This handout follows one 88-residue minibinder, changed step by step against allene oxide cyclase from Roseovarius.

Target sequence: MKLTLTAATIAALFAAGHASAQAYTSDGTAKGQSTTEVIEVGGDHMFMNIRTDYKSFEMEDSTNPMNQLSGPCFGVVEVRGGAVEGNGVCVLDGLEGDRVTLGWNARRRDPQGNIHGYWHISSGSGRWLQASGGGTFMSNVNPANGTATNTLRGAVTLR
Starting binder: MSEKFKAMLEFAEKNKRAVLVLYKGKYYFVVLTEEDGEIKVSAYKLEDANNIDEAFDKAEKYADKYDLDIVEFEFEPDEIPEEFLKEQ

Structure prediction before any mutation:
Amino acid sequence: MKLTLTAATIAALFAAGHASAQAYTSDGTAKGQSTTEVIEVGGDHMFMNIRTDYKSFEMEDSTNPMNQLSGPCFGVVEVRGGAVEGNGVCVLDGLEGDRVTLGWNARRRDPQGNIHGYWHISSGSGRWLQASGGGTFMSNVNPANGTATNTLRGAVTLR
Amino acid sequence: MSEKFKAMLEFAEKNKRAVLVLYKGKYYFVVLTEEDGEIKVSAYKLEDANNIDEAFDKAEKYADKYDLDIVEFEFEPDEIPEEFLKEQ
């Protein structure tokens, strides 16, 4: 299916007023501490049982409510040969007592060992109650000390 | 057109993003392109996506074609004009 609008139709929508919904560009980083348990099955087959406790979110947009979030992300990543598949959740708390739950999935591991995948809002409370959004992530964990940096690109929309 | 749908279009245009849309339990890939000074909205139904993970996989293939990052928006049943979501 293909939807088509002329530029005149879109220009009229934007010219009639500003958007009232709260959409935020969620390009930035999350930083924290990771613990990974590697369970080798044999051959080129292993599982990574991962927990990362994120201490901060630093979005490029300083008004993004994600900047108030902290908390754990956890799940399992399976690596078999060159294939990567993983899933998990994040349970994040904001400074005003609100909460957002993200789902994440892992699709690729690059040559530097970073895990790439997608994230999305699955539920929330307070300001996050009817929130939606998601995008991509790249997770880097320093194997020597567990320092984690997750690079995010995406958006969130709050009511 | 709903305020949330208008916000999504404005966001995608301003930030050069493709959009993964969940609407009435179905996934769509939405991209804005410019032709002769006009902005064209194209939406592709992701026919075999049965969950969000599969939807992102399929959307990534489209996004690579347009060299755009994906953002996700979700809409209630009455937030999108039906003419935008006609099936081919």

The binder sits on the target's N-terminal helix and neighboring strands. In its first helix, E10 packs on the target's F14, and F11 covers A23, T25 and A155. Strand 3 places I39 and V41 on the target's I10. Helix 2 brings I52, D53, F56, D57 and E60 to a polar, aromatic patch made of N105, R107, Y118 and H120. Strand 4 runs beside the target's G134, with V71 on G154 and A155. Nothing here has been tested in a lab: the structures are computed, and each effect is called from how well a structure prediction model rates the interface. Each variant is compared with the parent sequence, meaning the best design so far. Try to guess each answer before reading it.

What happens with E83I? E83 lies in the binder's C-terminal loop and makes no lasting contact with the target. The substitution swaps its negative charge for a greasy, branched side chain.

Prediction: predicted affinity rises, and E83I joins the parent sequence. I83 now packs on the target's L3 and L5, while the binder's V41 and A43 gain backbone pairing with those same two residues. N15 loses its hydrogen bond to T25. A likely reason is that a nonpolar side chain suits leucine neighbors better than a charged one.

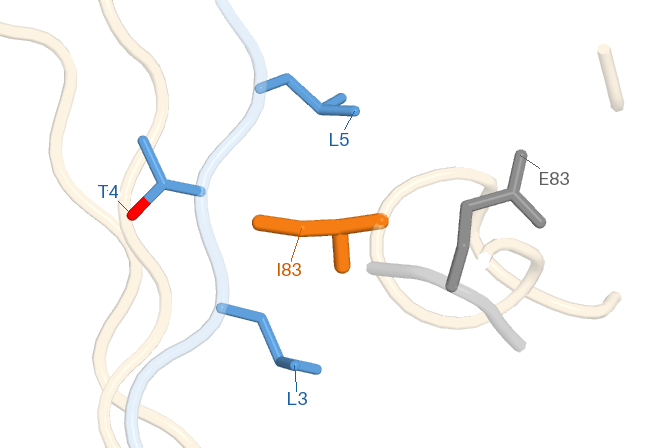
E83I, with the old side chain in gray, the new one in orange and the target's L3, T4 and L5 in blue; the old binder is laid onto the new pose. Dashes in these pictures mark polar contacts in a single prediction; the text follows the consensus of the predictions, so the two can differ.

What does I70Y do? I70 begins strand 4 and touches the target only loosely, near G134, G135 and R153. The substitution brings in a larger, aromatic side chain with a hydroxyl group.

Prediction: predicted affinity falls, so I70 stays. Y70 has just a loose contact with the target's G135, and packing disappears elsewhere: K6 from L13, E38 from A7 and I83 from L3. Perhaps the extra bulk is poorly accommodated here, though the contacts don't show how it would disturb such distant residues.

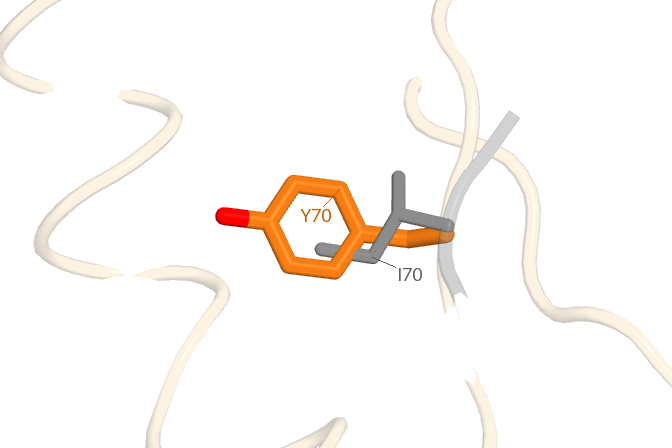
I70Y in close-up, with no target residue near enough to be drawn.

Next comes E72M, also in strand 4. E72 packs on the target's G133 and G134, and its backbone pairs with G134. What follows when the charged side chain becomes a long, nonpolar one?

Prediction: a rise in predicted affinity, and M72 enters the parent sequence. The backbone pairing with G134 remains, and the new side chain packs on the target's H120 as well as G134. F11 gains contact with A23, while E60 loses its packing on Y118 and I83 its packing on L3. Probably an uncharged side chain is easier to bury against this surface.

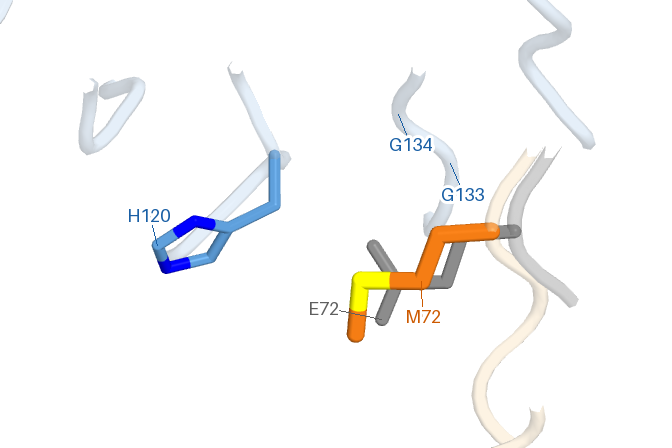
E72M beside the target's H120, G133 and G134.

How does F56M fare? F56 is in helix 2, where its ring packs on the target's Y118. Methionine is also nonpolar, but flexible and without a ring.

Prediction: predicted affinity falls, and F56 is kept. M56 still packs on Y118 and even adds G135, so the contacts alone don't explain the drop. One possible reason is the loss of an aromatic partner for the target's tyrosine.

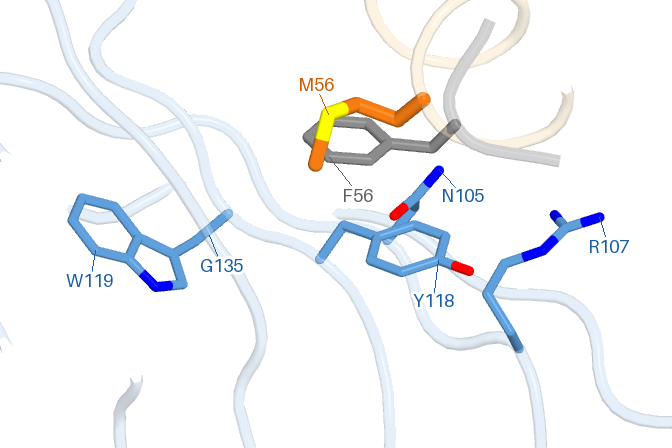
F56M near the target's N105, R107, Y118, W119 and G135.

What if V71 becomes glutamine? V71, in strand 4, packs on the target's G154 and A155. V71Q puts a longer, polar side chain in that place.

Prediction: predicted affinity falls by a wide margin, and V71 remains. Q71 makes only loose contact with the target's G134, G135 and A155, and the neighboring F73 no longer packs on A23. The likely problem is polarity, since glycine and alanine side chains offer a polar group nothing to bond with.

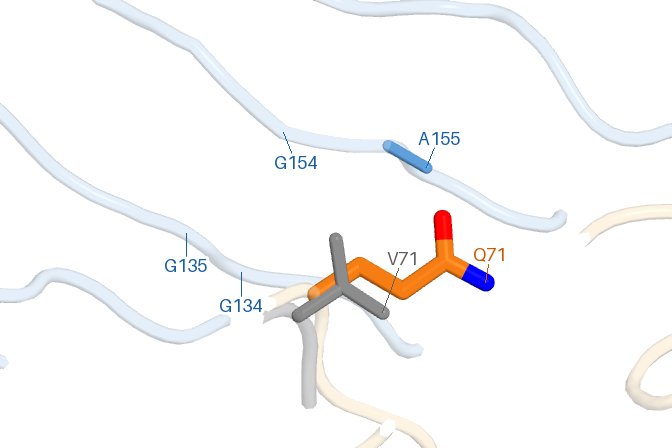
V71Q with the target's G134, G135, G154 and A155.

Does strand 4 need a ring at position 73? F73 packs on the target's A23 and A155, and F73M replaces it with a slimmer nonpolar side chain.

Prediction: without the ring, predicted affinity falls; the parent sequence is unchanged. M73 lies near the target's A23, S132, A155 and T157 but settles firmly on none of them. The broader phenylalanine probably covers this surface better.

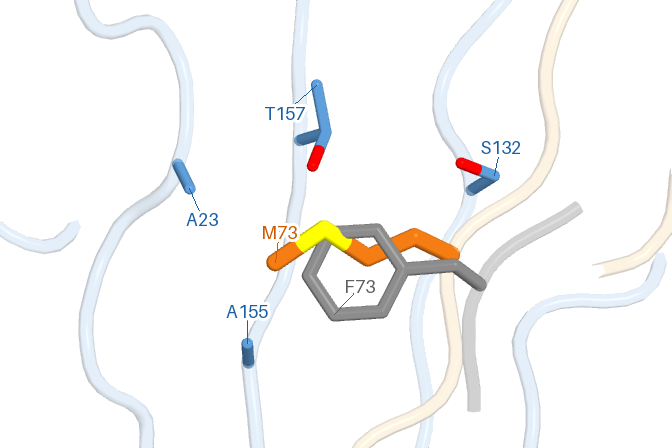
F73M among the target's A23, S132, A155 and T157.

What does D57N change? D57, in helix 2, packs on the target's R107 and forms a salt bridge with it. Asparagine is nearly the same size but carries no charge.

Prediction: predicted affinity holds level, so D57 stays in the parent sequence. N57 keeps only light contact with the target's R107 and Y118. However, the binder's E60 now forms a salt bridge with R107 and packs on Y118, which may make up for the missing charge.

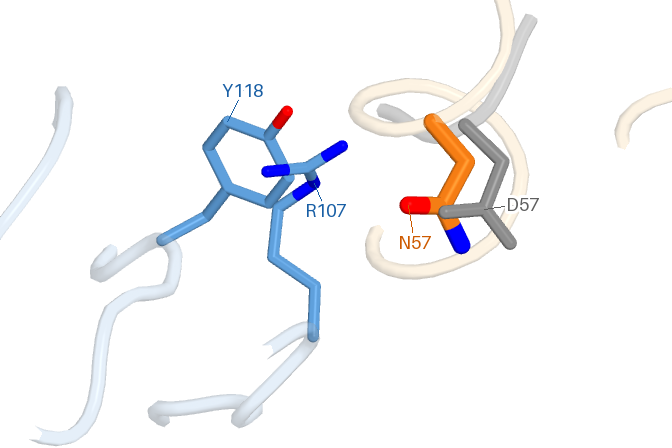
D57N facing the target's R107 and Y118.

Position 71 returns with V71E. The parent valine still packs on the target's G154 and A155. What does a negative charge do there, with the target's R153 close by?

Prediction: there is a large fall in predicted affinity, and V71 is retained. E71 does find partners, with a salt bridge to R153 and a hydrogen bond to T136, but the binder shifts on the target. M72 loses both its backbone pairing and its packing with G134, and F73 comes off A23. The new polar contacts apparently don't repay the nonpolar packing that is lost.

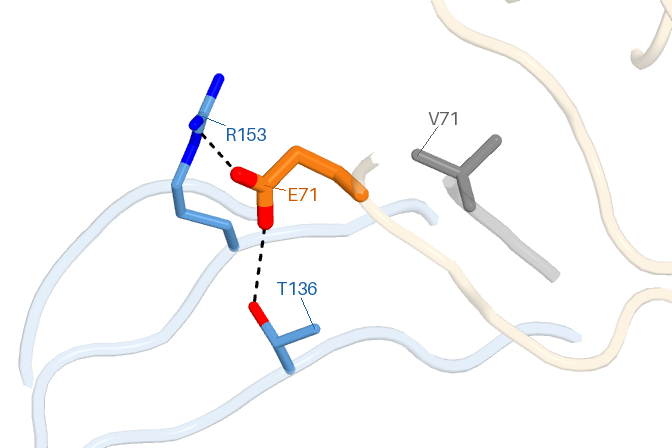
V71E with the target's T136 and R153, the old binder laid onto the new pose.

What does F56D do in helix 2? The parent F56 packs on the target's Y118. The substitution trades its large ring for a short, charged side chain.

Prediction: far lower predicted affinity; F56 stays. D56 gains a hydrogen bond to the target's N105 and still packs on Y118. Meanwhile F11 loses A23, D53 loses N105, and M72 loses its backbone pairing with G134. A small charged group probably can't replace the nonpolar surface of the ring.

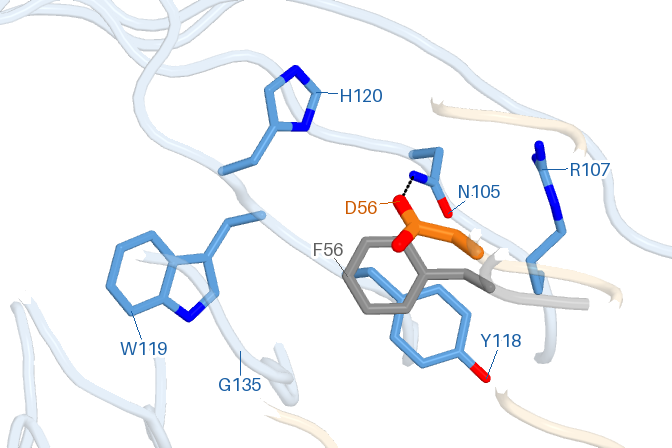
F56D near the target's N105, R107, Y118, W119, H120 and G135.

Now two substitutions arrive together, E54N and F56M, both in helix 2. E54 has no lasting contact with the target, while F56 packs on Y118. How does the pair do?

Prediction: predicted affinity falls, and neither substitution is kept. N54 also finds no lasting contact, and M56 packs on the target's Y118 and G135. The hydrogen bond to Y118 passes from E60 to D57. Since F56M alone also lowers predicted affinity, it may account for the result, but E54N is never tried alone.

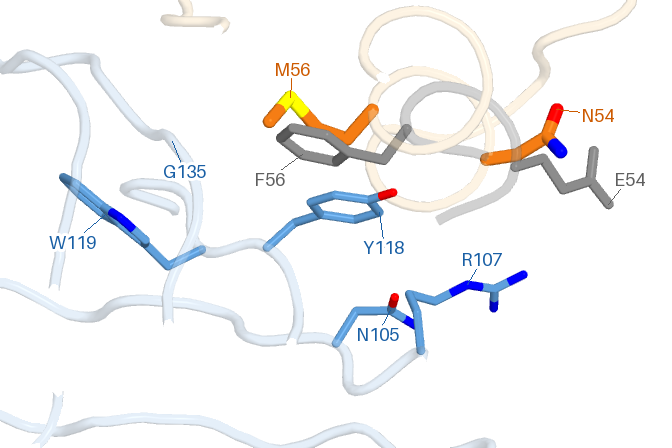
E54N and F56M, with the target's N105, R107, Y118, W119 and G135.

Another pair is R17K with D53E. R17, in the loop after helix 1, forms a salt bridge with the target's D27 but lies close to the like-charged R153. D53, in helix 2, packs on N105. Each substitution keeps the sign of the charge. What is the combined effect?

Prediction: predicted affinity rises strongly, and both substitutions enter the parent sequence. K17 keeps the salt bridge with D27, without the close approach to R153. The longer E53 packs on the target's N105 and R107 and adds a salt bridge with R107. Either change could help, but they are never separated, so the credit can't be divided.

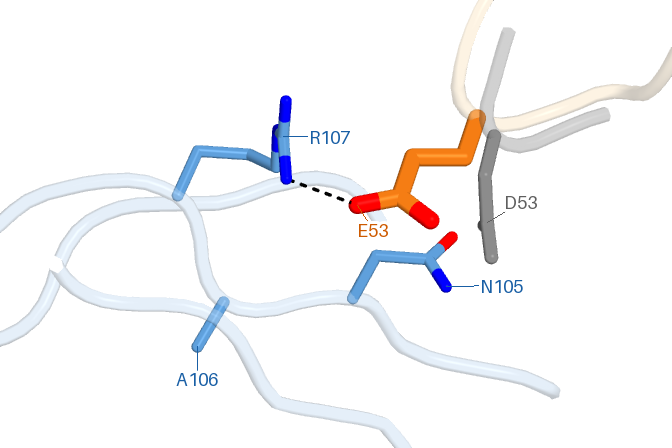
D53E, from the R17K and D53E pair, with the target's N105, A106 and R107.

What does K4L bring? K4 is near the start of helix 1, where it packs on the target's T157. The substitution removes a positive charge and leaves a nonpolar side chain.

Prediction: up goes predicted affinity, and L4 joins the parent sequence. L4 packs on the target's A21 as well as T157. F73 also reaches T157, and R159 gains a salt bridge from E79 and a hydrogen bond from the backbone of E74. E3 gives up its hydrogen bond to S20. Leucine probably suits the nonpolar A21 better than lysine does.

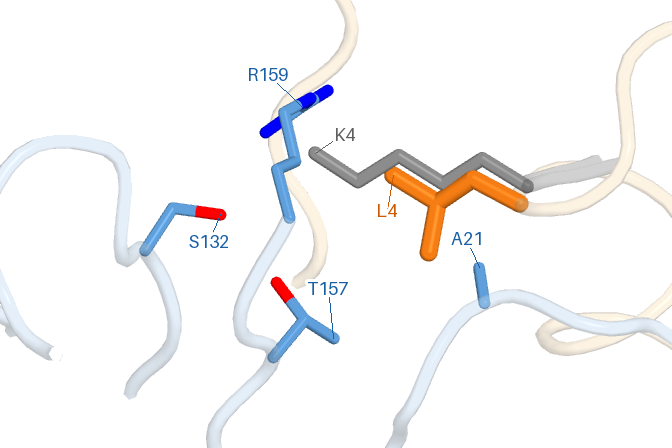
K4L with the target's A21, S132, T157 and R159.

Can histidine stand in for isoleucine in helix 2? I52 packs on the target's H120, and I52H sets one histidine against another.

Prediction: no real change in predicted affinity, so I52 stays. H52 packs on the same H120, and E60 gains packing on Y118. The shared contact suggests that this spot tolerates either side chain.

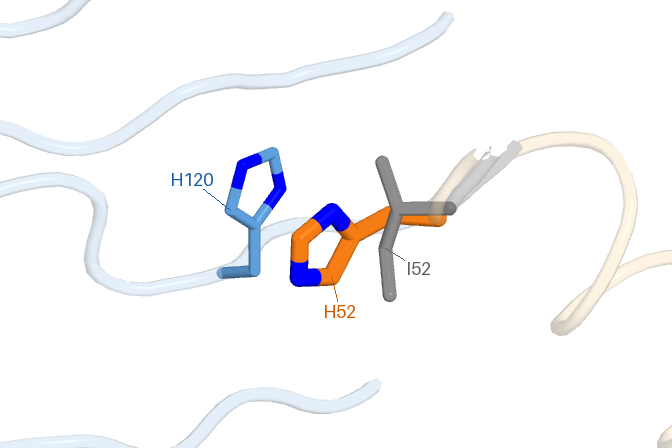
I52H against the target's H120.

What about F56L? In the current parent sequence F56 packs on the target's Y118 and G135. Leucine stays nonpolar but is smaller and has no ring.

Prediction: predicted affinity falls sharply, and F56 is kept. L56 still packs on Y118 but not on G135, and the whole binder shifts. E53 loses its packing on R107, N15 its hydrogen bond to T25, and V41 its packing on L5, although E60 gains a salt bridge with R107. As with methionine, being nonpolar is apparently not enough here; size and aromaticity seem to matter.

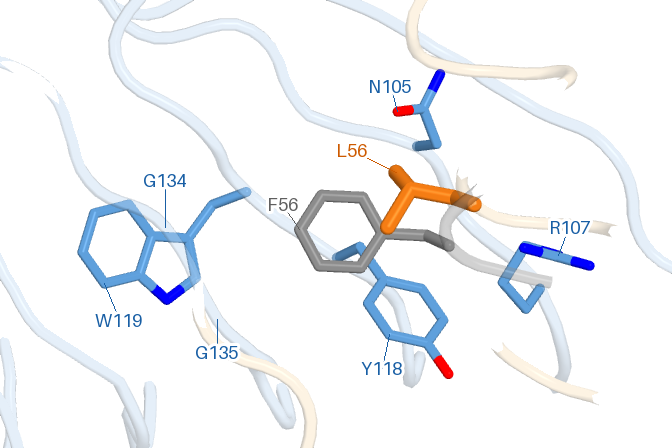
F56L near the target's N105, R107, Y118, W119, G134 and G135.

What does K6V do in helix 1? K6 packs on the target's L13, and the substitution offers a short, uncharged side chain instead.

Prediction: predicted affinity stays about where it was, and K6 remains. V6 packs on the same L13. Seemingly neither the charge nor the length of lysine counts for much at this position.

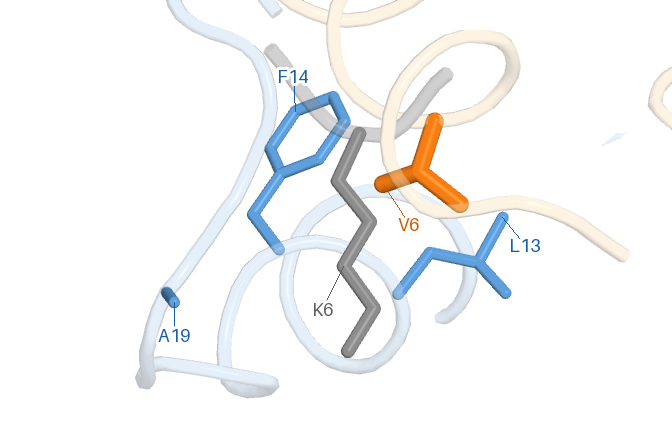
K6V beside the target's L13, F14 and A19.

How does strand 4 take E74P? E74 bonds to the target's R159 through its backbone, and proline changes the backbone itself.

Prediction: predicted affinity drops steeply, and E74 stays. P74 has a backbone hydrogen bond to the target's S132 and packs on A155, V156 and T157, but the binder now sits in a different pose. Proline's rigid ring fits poorly within a strand, which probably upsets this edge of the interface.

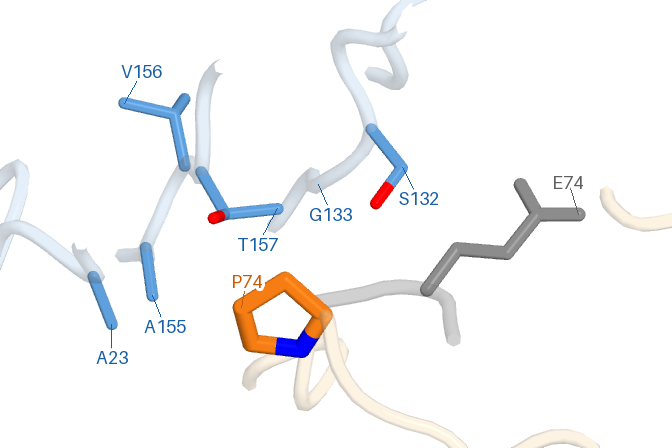
E74P with the target's A23, S132, G133, A155, V156 and T157.

The best design overall is therefore the parent sequence carrying K4L, R17K, D53E, E72M and E83I. Its predicted affinity is far above that of the starting binder.

Final binder: MSELFKAMLEFAEKNKKAVLVLYKGKYYFVVLTEEDGEIKVSAYKLEDANNIEEAFDKAEKYADKYDLDIVMFEFEPDEIPEIFLKEQ

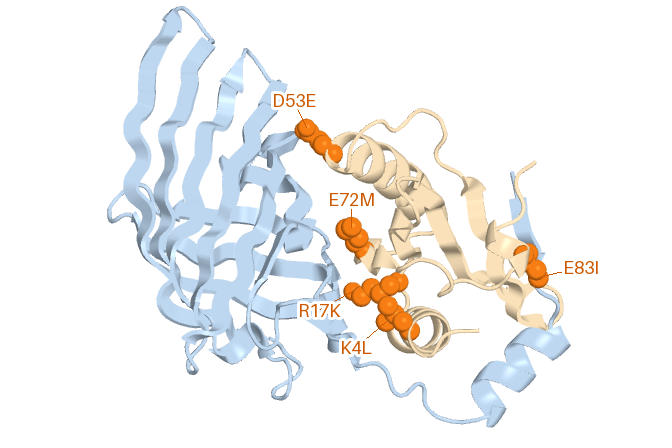
The whole final complex, target in pale blue and binder in pale orange, with the side chains that differ from the start as orange spheres.

What does this target want from a binder? The predictions favor nonpolar side chains along its N-terminal strand and the surface beside it: isoleucine at 83 near L3, leucine at 4 on A21 and T157, and methionine at 72 beside G134. Strand 4 carries much of the interface. Valine suits position 71, against G154 and A155, where both polar replacements cost a great deal, even the one that formed a salt bridge. Phenylalanine is favored over methionine at 73, and proline is best avoided at 74.

In helix 2, phenylalanine at 56 is the clearest requirement, since methionine, leucine and aspartate all do worse against Y118. Around it, acidic side chains suit R107. Glutamate at 53 reaches it, though its benefit can't be separated from that of lysine at 17, which pairs with D27. The charge at 57 seems replaceable while E60 is nearby. Positions 6 and 52 tolerate the one change tried at each, while tyrosine at 70 is disfavored. The broad lesson is to match greasy with greasy and charge with opposite charge, and to protect the strand pairing at G134. All of this remains a prediction until binding is measured.